# Molecular recognition between a nanobody and CheX

The target was the chemotaxis protein CheX from Rhodobacterales, possibly a single domain of it: MNNHFDLPERLNHQGARHLYAALLGMPPGDTTLNAGGVTFVGGLALQVLLSAAAQWRSRGFRFDCLTMSPAFTDDIARMGVDPKELREIGSHAADYSCH

The binder was a nanobody (VHH) with this starting sequence: QVQLVESGGGLVQAGDSLRLSCAASGRTSSDDVVGWFRQALGKEREFVAVIFLGVGLTYYTDSVKGRFTISRDNAKNTVYLQMNSLKPEDTAVYYCARVPLSSLGYVTSESSYDYWGQGTQVTVSS

Backbone model:
């Protein structure tokens, strides 16, 4: 099963709690997150994302945070995280000829 | 302690749109999780979509992704399912379901939800 989440606009403390509960509620499987609408990422939400990525990948599932908004990439970079850490393992590169 | 009432079902043609509503009353929380399920005749009830009311986080089953949108109006304590590009295979009774965030299990499992509406029939003819 391929799980797909649309992330909320604000990944603040409440957003992190909800994201954590949602990820725990997901059936096992490859997971893709749409971050295209995100305008803010807090530290707790980033930790939830990094922990989930590690846990999914350790179980052999892809964990892919696609369509990162500029705000998303800027916020996580300010916290010392390269966007590729959430995309490189299991991410799909844009392909102008297929997909 | 919580009552859910679905509305907005009906008979439409393939390609049409329809908007379902799930109105809640009783002791609800802004952190609740609301899902939509559907059951076609002779089939098991299946997950359609979920919204986490506190942050607006959404998740969809693959067969409706890109066609259906779940949304909320917190002032009216109502969740909506906008169904676009309807197909005959979308014909089913649609149910909304609700659970406190603290009690949530798997979002796709009907056993994770404490409160259920009565259902509203959606019929899509070719």
């Amino acid at each position: 099963m391929n799980n797909h989440f649309d992330l909320p606009e604000r990944l603040n403390h409440q957003g992190a709690r909800h994201l954590y509960a949602a990820l725990l509620g997901m059936p096992p499987g490859d997971t893709t997150l749409n971050a295209g609408g995100v305008t803010f990422v807090g530290g707790l939400a980033l930790q939830v994302l990094l922990s989930a990525a590690a846990q999914w990948r350790s179980r052999g599932f892809r964990f892919d945070c696609l369509t990162m908004s500029p705000a998303f990439t800027d916020d996580i970079a300010r916290m010392g995280v390269d966007p590729k850490e959430l995309r490189e393992i299991g991410s799909h590169a844009a392909d102008y000829s297929c997909h | 302690q919580v009552q859910l009432v679905e509305s907005g079902g009906g008979l439409v043609q393939a390609g049409d749109s329809l908007r379902l509503s799930c109105a809640a009353s009783g002791r609800t929380s802004s952190d609740d999780v609301v899902g939509w399920f559907r059951q076609a005749l002779g089939k098991e009830r299946e997950f359609v979509a979920v919204i986490f009311l506190g942050v607006g986080l959404t998740y969809y089953t693959d067969s409706v992704k890109g066609r259906f949108t779940i949304s909320r109006d917190n002032a009216k304590n109502t969740v909506y399912l906008q169904m676009n590009s309807l197909k005959p295979e979308d014909t089913a009774v649609y149910y909304c379901a609700r659970v406190p965030l603290s009690s949530l299990g798997y979002v796709t499992s009907e056993s994770s939800y404490d409160y259920w509406g009565q259902g509203t029939q959606v019929t899509v003819s070719s």

The site comprised the target's N-terminal strand (N2 to D6), a loop (L7 and P8), a helix spanning Q14 to G25, and the loop beyond it (M26 and P27). The binder's CDR1 met the helix through D31, CDR2 lay across strand and helix, and CDR3 reached toward the helix end. Numbering runs sequentially along each chain rather than following an antibody scheme.

All structures were modelled, and every verdict on binding is a prediction from the modelled interface, not a measurement. Each round started from the best design so far and was compared with it.

## The helix end and the CDR2 surface

Round 1 changed Y to D at position 106 in CDR3, and was computed to be unfavorable. The tyrosine had rested against target G25 and M26, whereas the aspartate variant could not be placed reliably. A short, charged side chain was probably a poor substitute beside these uncharged residues, and Y106 stayed.

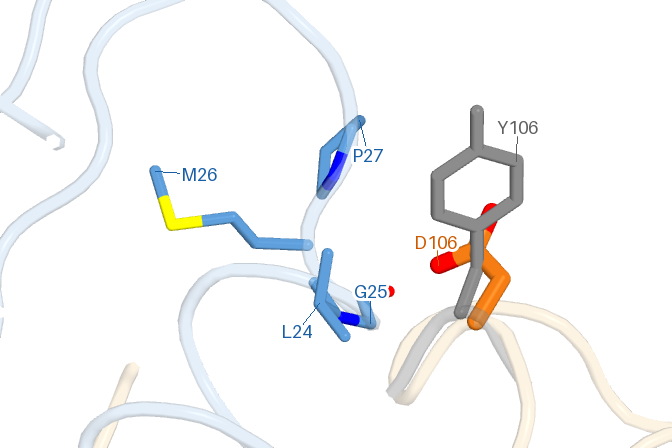
Y to D at binder position 106 near target G25 and M26, with the old side chain gray, the new one orange and target residues blue. Each close-up shows one of several predicted models, with close polar atoms joined by dashes; the text follows the consensus of the predictions, so the two can differ.

In round 2, L to A at position 57 in CDR2 was computed to be unfavorable. The leucine had lain against target F5, L7 and P8, a hydrophobic patch where strand turns into loop. With alanine, the model found no dependable binding arrangement. A methyl group was presumably too small to cover the patch, and the change was dropped.

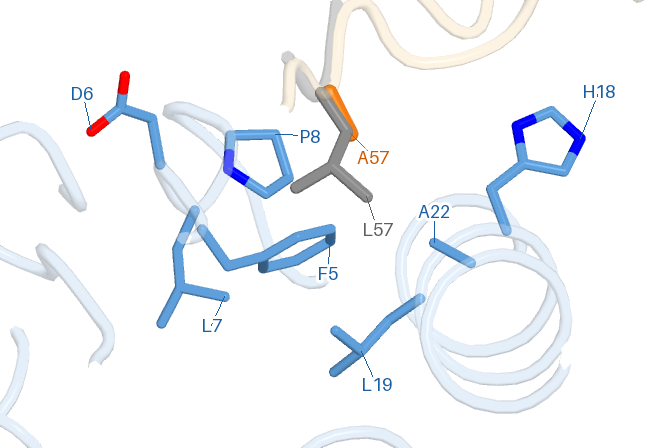
L to A at binder position 57, with target F5, L7 and P8.

Round 3 combined F to Y at position 52 with T to E at position 58, a pair computed to be strongly unfavorable. Binder F52 had contacted A22 on the target helix, while T58 had only grazed H4, F5 and D6 on the strand. The variant's placement was uncertain. A hydroxyl near the alanine or a negative charge near D6 could have been costly, but this round could not separate them, and neither was kept.

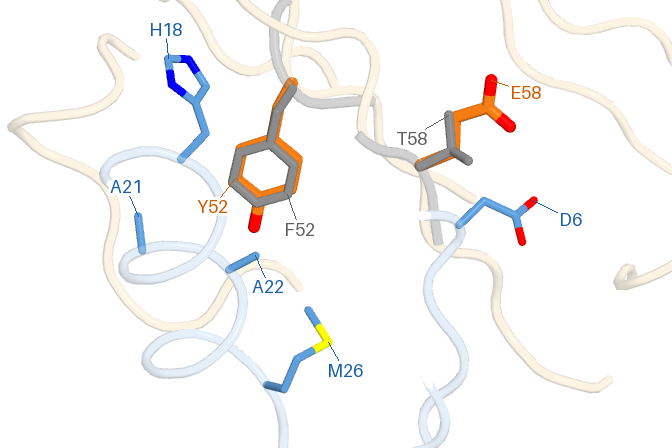
F to Y at binder position 52 and T to E at position 58, with target D6, H18 and A22.

For round 4, L to I at position 57 was computed to be favorable. Isoleucine retained the contacts with target F5 and P8 and exchanged L7 for A22 on the helix. It has the same bulk as leucine but branches nearer the backbone, which may have helped it span strand and helix in this setting. I57 entered the best design so far.

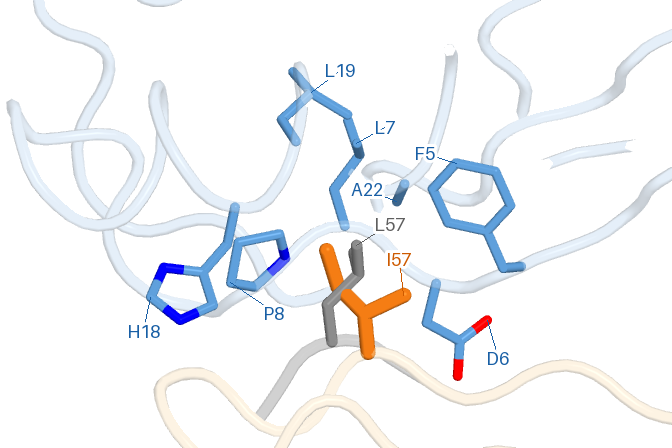
L to I at binder position 57, with target F5, L7, P8 and A22.

## Along the target helix

Round 5 brought together F to Y at position 52 and V to T at position 55, and the result was computed to be highly unfavorable. Binder F52 had been lying against target H18, A21 and A22, and V55 against P8, Q14 and H18. No trustworthy complex emerged for the variant. Each change put a hydroxyl on a nonpolar contact residue, a plausible cost that could not be divided between them. Both were discarded.

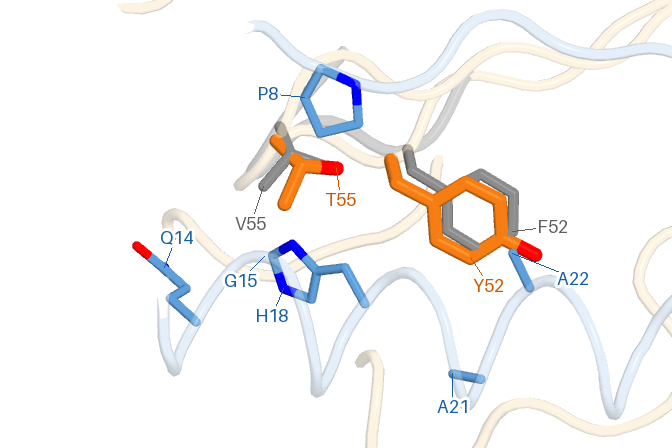
F to Y at binder position 52 and V to T at position 55, with target P8, Q14, H18, A21 and A22.

The change in round 6, L to V at position 101 in CDR3, was computed to be unfavorable. Leucine had reached target H18 and A21, but valine merely brushed A21. Since both are hydrophobic, the loss was most likely one of reach, and L101 was retained.

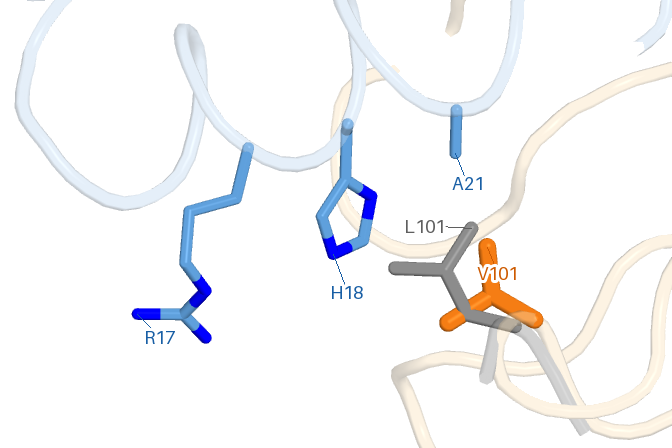
L to V at binder position 101, with target H18 and A21.

Round 7 changed Y to L at position 106, which was computed to be favorable. Tyrosine had stretched along target G25, M26, P27 and P28, while leucine contacted only P27. The contacts alone did not explain the gain, though a smaller nonpolar group may have fitted the helix end more easily. L106 was carried forward.

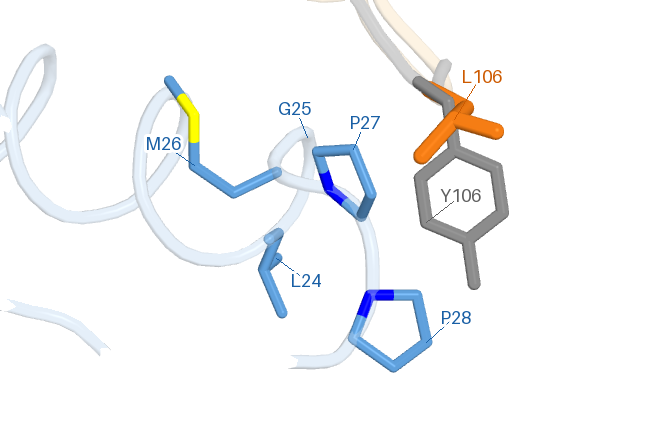
Y to L at binder position 106, with target G25 through P28.

In round 8, V to N at position 55 was computed to be very unfavorable. Valine had nestled among target P8, Q14 and H18, and the asparagine variant had no reliable placement. An amide is costly to bury without hydrogen-bond partners, which suggested that this niche suited a nonpolar group despite its polar neighbours. V55 remained.

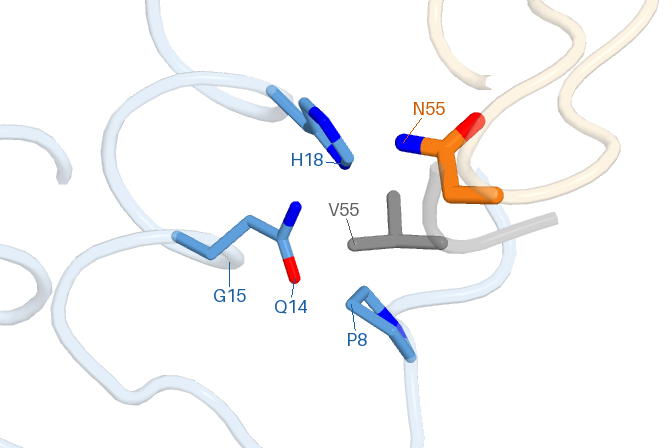
V to N at binder position 55, with target P8, Q14 and H18.

## CDR2 between strand and helix

Round 9, Y to I at position 59, was computed to be favorable. Tyrosine had hydrogen-bonded to target N3 and lain against N3, M26 and P27. Isoleucine gave up that bond and settled against F5 and M26. A close fit with these hydrophobic side chains was apparently worth more than the polar contact, and I59 joined the best design so far.

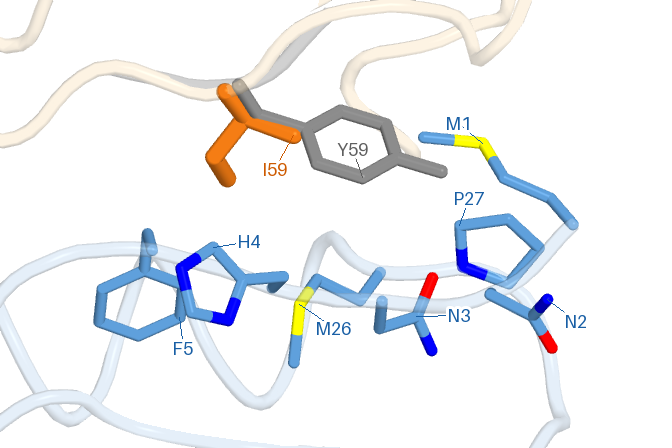
Y to I at binder position 59, with target N3, F5, M26 and P27.

Round 10 made the single change F to Y at position 52, computed to be strongly unfavorable. Tyrosine touched the same target residues as phenylalanine: H18, A21 and A22. Elsewhere, binder L106 gained contact with target M26, while binder D31 lost its hydrogen bond to H18. The extra hydroxyl may have been buried without a partner or have shifted the binder along the helix. It was costly by itself and could have accounted for rounds 3 and 5, although that did not clear the accompanying changes. F52 stayed.

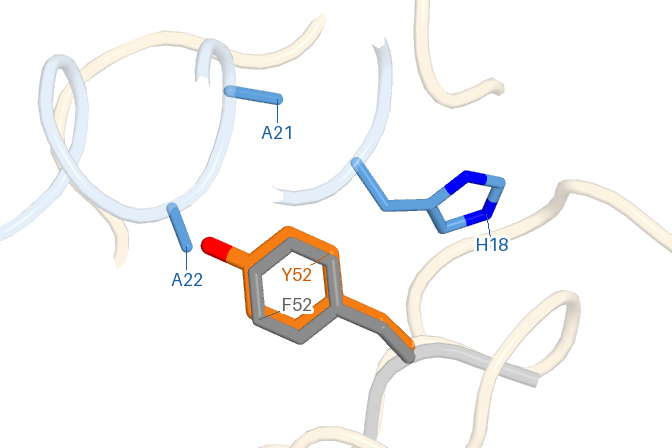
F to Y at binder position 52, with target H18, A21 and A22.

## CDR3 around target G25

In round 11, L to D at position 106 was computed to be highly unfavorable. Leucine, which in the current model sat against target G25, gave way to an aspartate that hardly reached it. As in round 1, a carboxylate seemed ill suited to a helix end, where exposed carbonyl oxygens carry partial negative charge. L106 was kept.

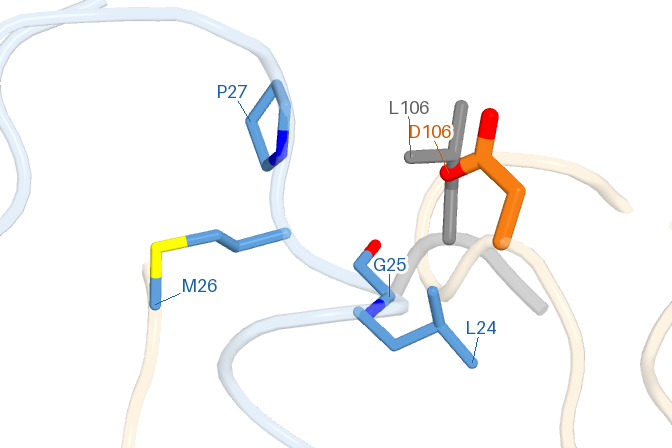
L to D at binder position 106, with target G25, M26 and P27.

Round 12 changed V to S at position 107 and was computed to be very unfavorable. Valine had formed a backbone-to-backbone hydrogen bond with target G25 and pressed against that residue. Serine preserved the bond and added another to the G25 backbone, but lost the nonpolar contact. Binder F52 also lost touch with target A21, and binder V55 with Q14. The added bond evidently could not replace valine's fit, and the change was set aside.

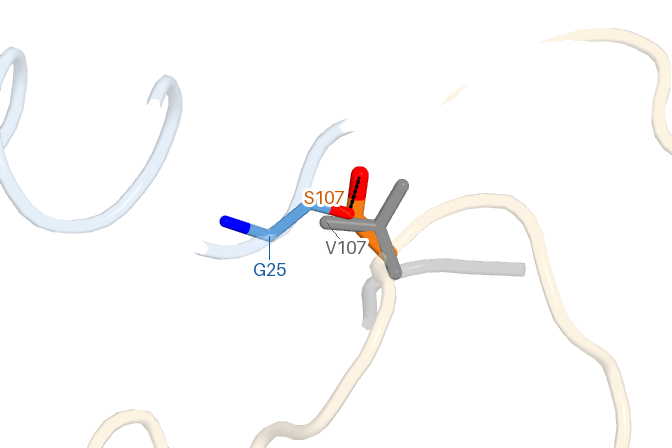
V to S at binder position 107, with target G25.

V to P at position 107, in round 13, was computed to be strongly unfavorable. Proline still lay against target G25 but, lacking an amide hydrogen, lost the backbone bond. The binder's D31 salt bridge to target R17 also disappeared, as did the contacts of V55 with target Q14 and I57 with target P8. Together, serine and proline suggested that this position needed both a nonpolar side chain and a free backbone NH. V107 remained.

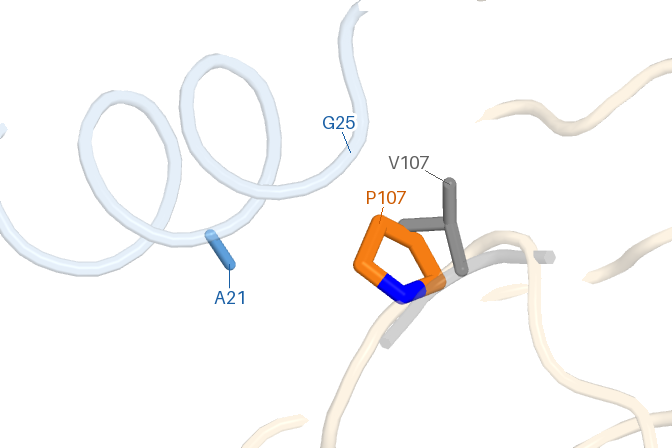
V to P at binder position 107 with target A21 and G25, the old binder overlaid on the new pose.

## The R17 and H18 face and its surroundings

Round 14 paired D to N at position 31 with I to P at position 59, and was computed to be highly unfavorable. Asparagine kept the hydrogen bonds to target Q14 and H18, but lost aspartate's salt bridge to R17 and its close fit against H18. Proline retained isoleucine's contact with target M26 but not with F5. Either loss could have mattered, and neither change was adopted.

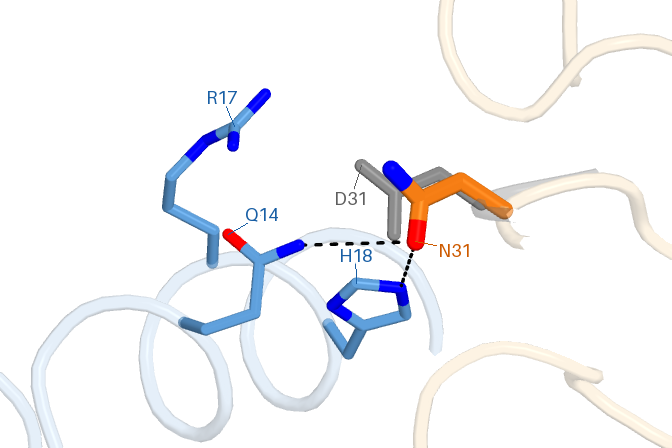
D to N at binder position 31, with target Q14, R17 and H18.

In round 15, G to D at position 54 together with L to R at position 101 was computed to be very unfavorable. Binder G54 had just skimmed target Q14 and H18, while L101 had rested against R17, H18 and A21. The variant could not be positioned with confidence. Arginine may have been repelled by target R17, or aspartate may have crowded the space left by glycine. Both were dropped.

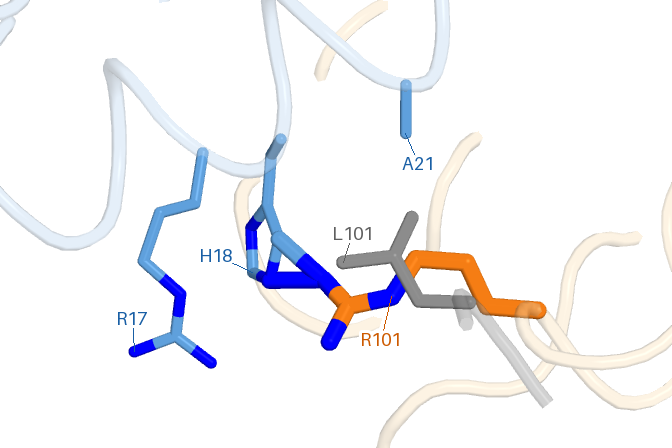
L to R at binder position 101, with target R17, H18 and A21.

Round 16 combined F to S at position 52 and L to F at position 104, with an outcome computed to be strongly unfavorable. Binder F52 had covered target H18, A21 and A22, whereas L104 had only grazed A21. The model gave no dependable complex for the variant. Removing the ring at 52 was a plausible cause, but added bulk at 104 could not be excluded, and the pair was not kept.

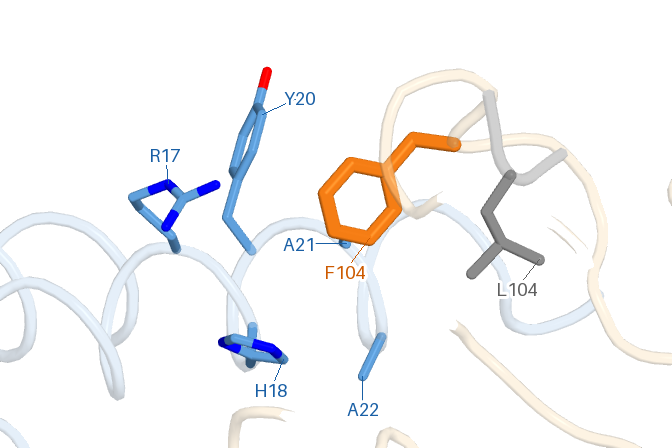
L to F at binder position 104 near target R17, Y20 and A21, the variant overlaid on the earlier design's pose.

For round 17, L to R at position 104 was computed to be highly unfavorable. Leucine's light contact with target A21 was replaced by no consistent contact at all. Target Q14 also lost its hydrogen bond with binder D31 and its contact with binder V55. So large an effect was hard to explain from the local contacts, although leucine may have helped shape CDR3. L104 stayed.

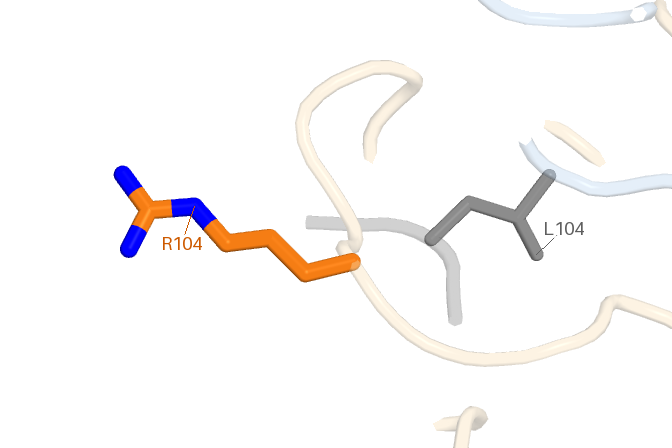
L to R at binder position 104, the old binder overlaid on the new pose, with no target residue near enough to be drawn.

## The edge of the N-terminal strand

Round 18 changed I to L at position 57 and T to S at position 58, a combination computed to be favorable. Isoleucine had contacted target F5, P8, H18 and A22, and leucine now lay against L7, P8 and L19. Threonine had only brushed target H4 and F5, but S58 formed a backbone-to-backbone hydrogen bond with D6. Binder Y60 gained a similar bond with target H4, D62 met target N2, and V107 reached target M26. In exchange, binder D31 lost its bond to Q14 and its close fit against H18, and F52 lost contact with A21.

The new backbone bonds suggested that the binder had paired with the edge of the target strand. Because leucine had fared less well than isoleucine in round 4, the preference at 57 probably depended on its neighbours, but neither change was tested alone in this setting. Both were kept.

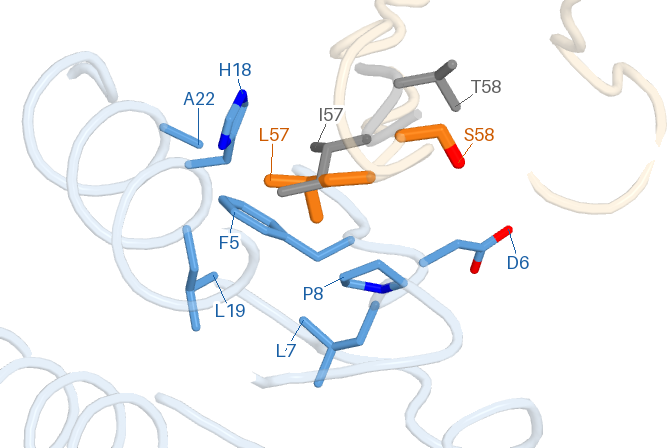
I to L at binder position 57 and T to S at position 58, with target F5, D6, L7, P8 and L19.

## What the target asks of a binder

The design from round 18 was the best overall, with a confidently modelled interface, and was computed to be far more favorable than the start. It carried S58, I59 and L106, with position 57 back at leucine: QVQLVESGGGLVQAGDSLRLSCAASGRTSSDDVVGWFRQALGKEREFVAVIFLGVGLSIYTDSVKGRFTISRDNAKNTVYLQMNSLKPEDTAVYYCARVPLSSLGLVTSESSYDYWGQGTQVTVSS

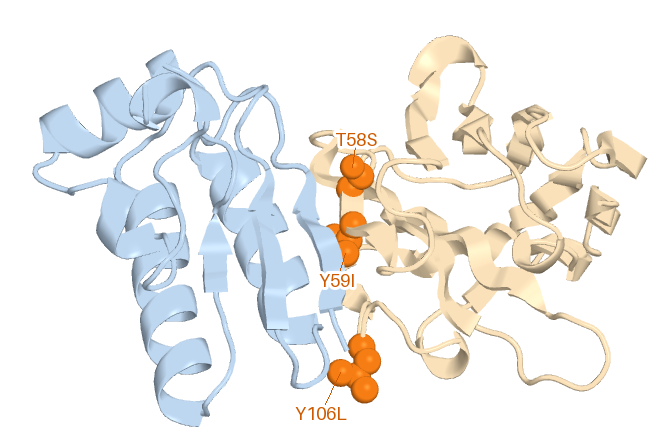
The whole final complex, with the target pale blue, the binder pale orange and the side chains that differ from the start as orange spheres.

Along the target helix, the predictions favored nonpolar binder side chains of well-matched size: F52 against H18 and A22, V55 among P8, Q14 and H18, and L101 long enough to reach H18. Binder D31 supplied a salt bridge to target R17 and a hydrogen bond to H18, though it was never changed alone. At the helix end, they favored leucine at 106 and valine at 107, with its backbone free to bond to target G25.

Along the target strand, they favored leucine or isoleucine at 57 beside P8, isoleucine at 59 against F5, and serine at 58 in combination with L57. The backbones of binder S58 and Y60 paired with target D6 and H4, flanked by binder D62 and K65 at H4.

The predictions argued against added polarity at 52, 55 or 107, aspartate at 106, arginine at 104, shorter side chains at 57 or 101, and proline at 107. Overall, they favored snug hydrophobic contacts and backbone hydrogen bonds over extra polar side chains.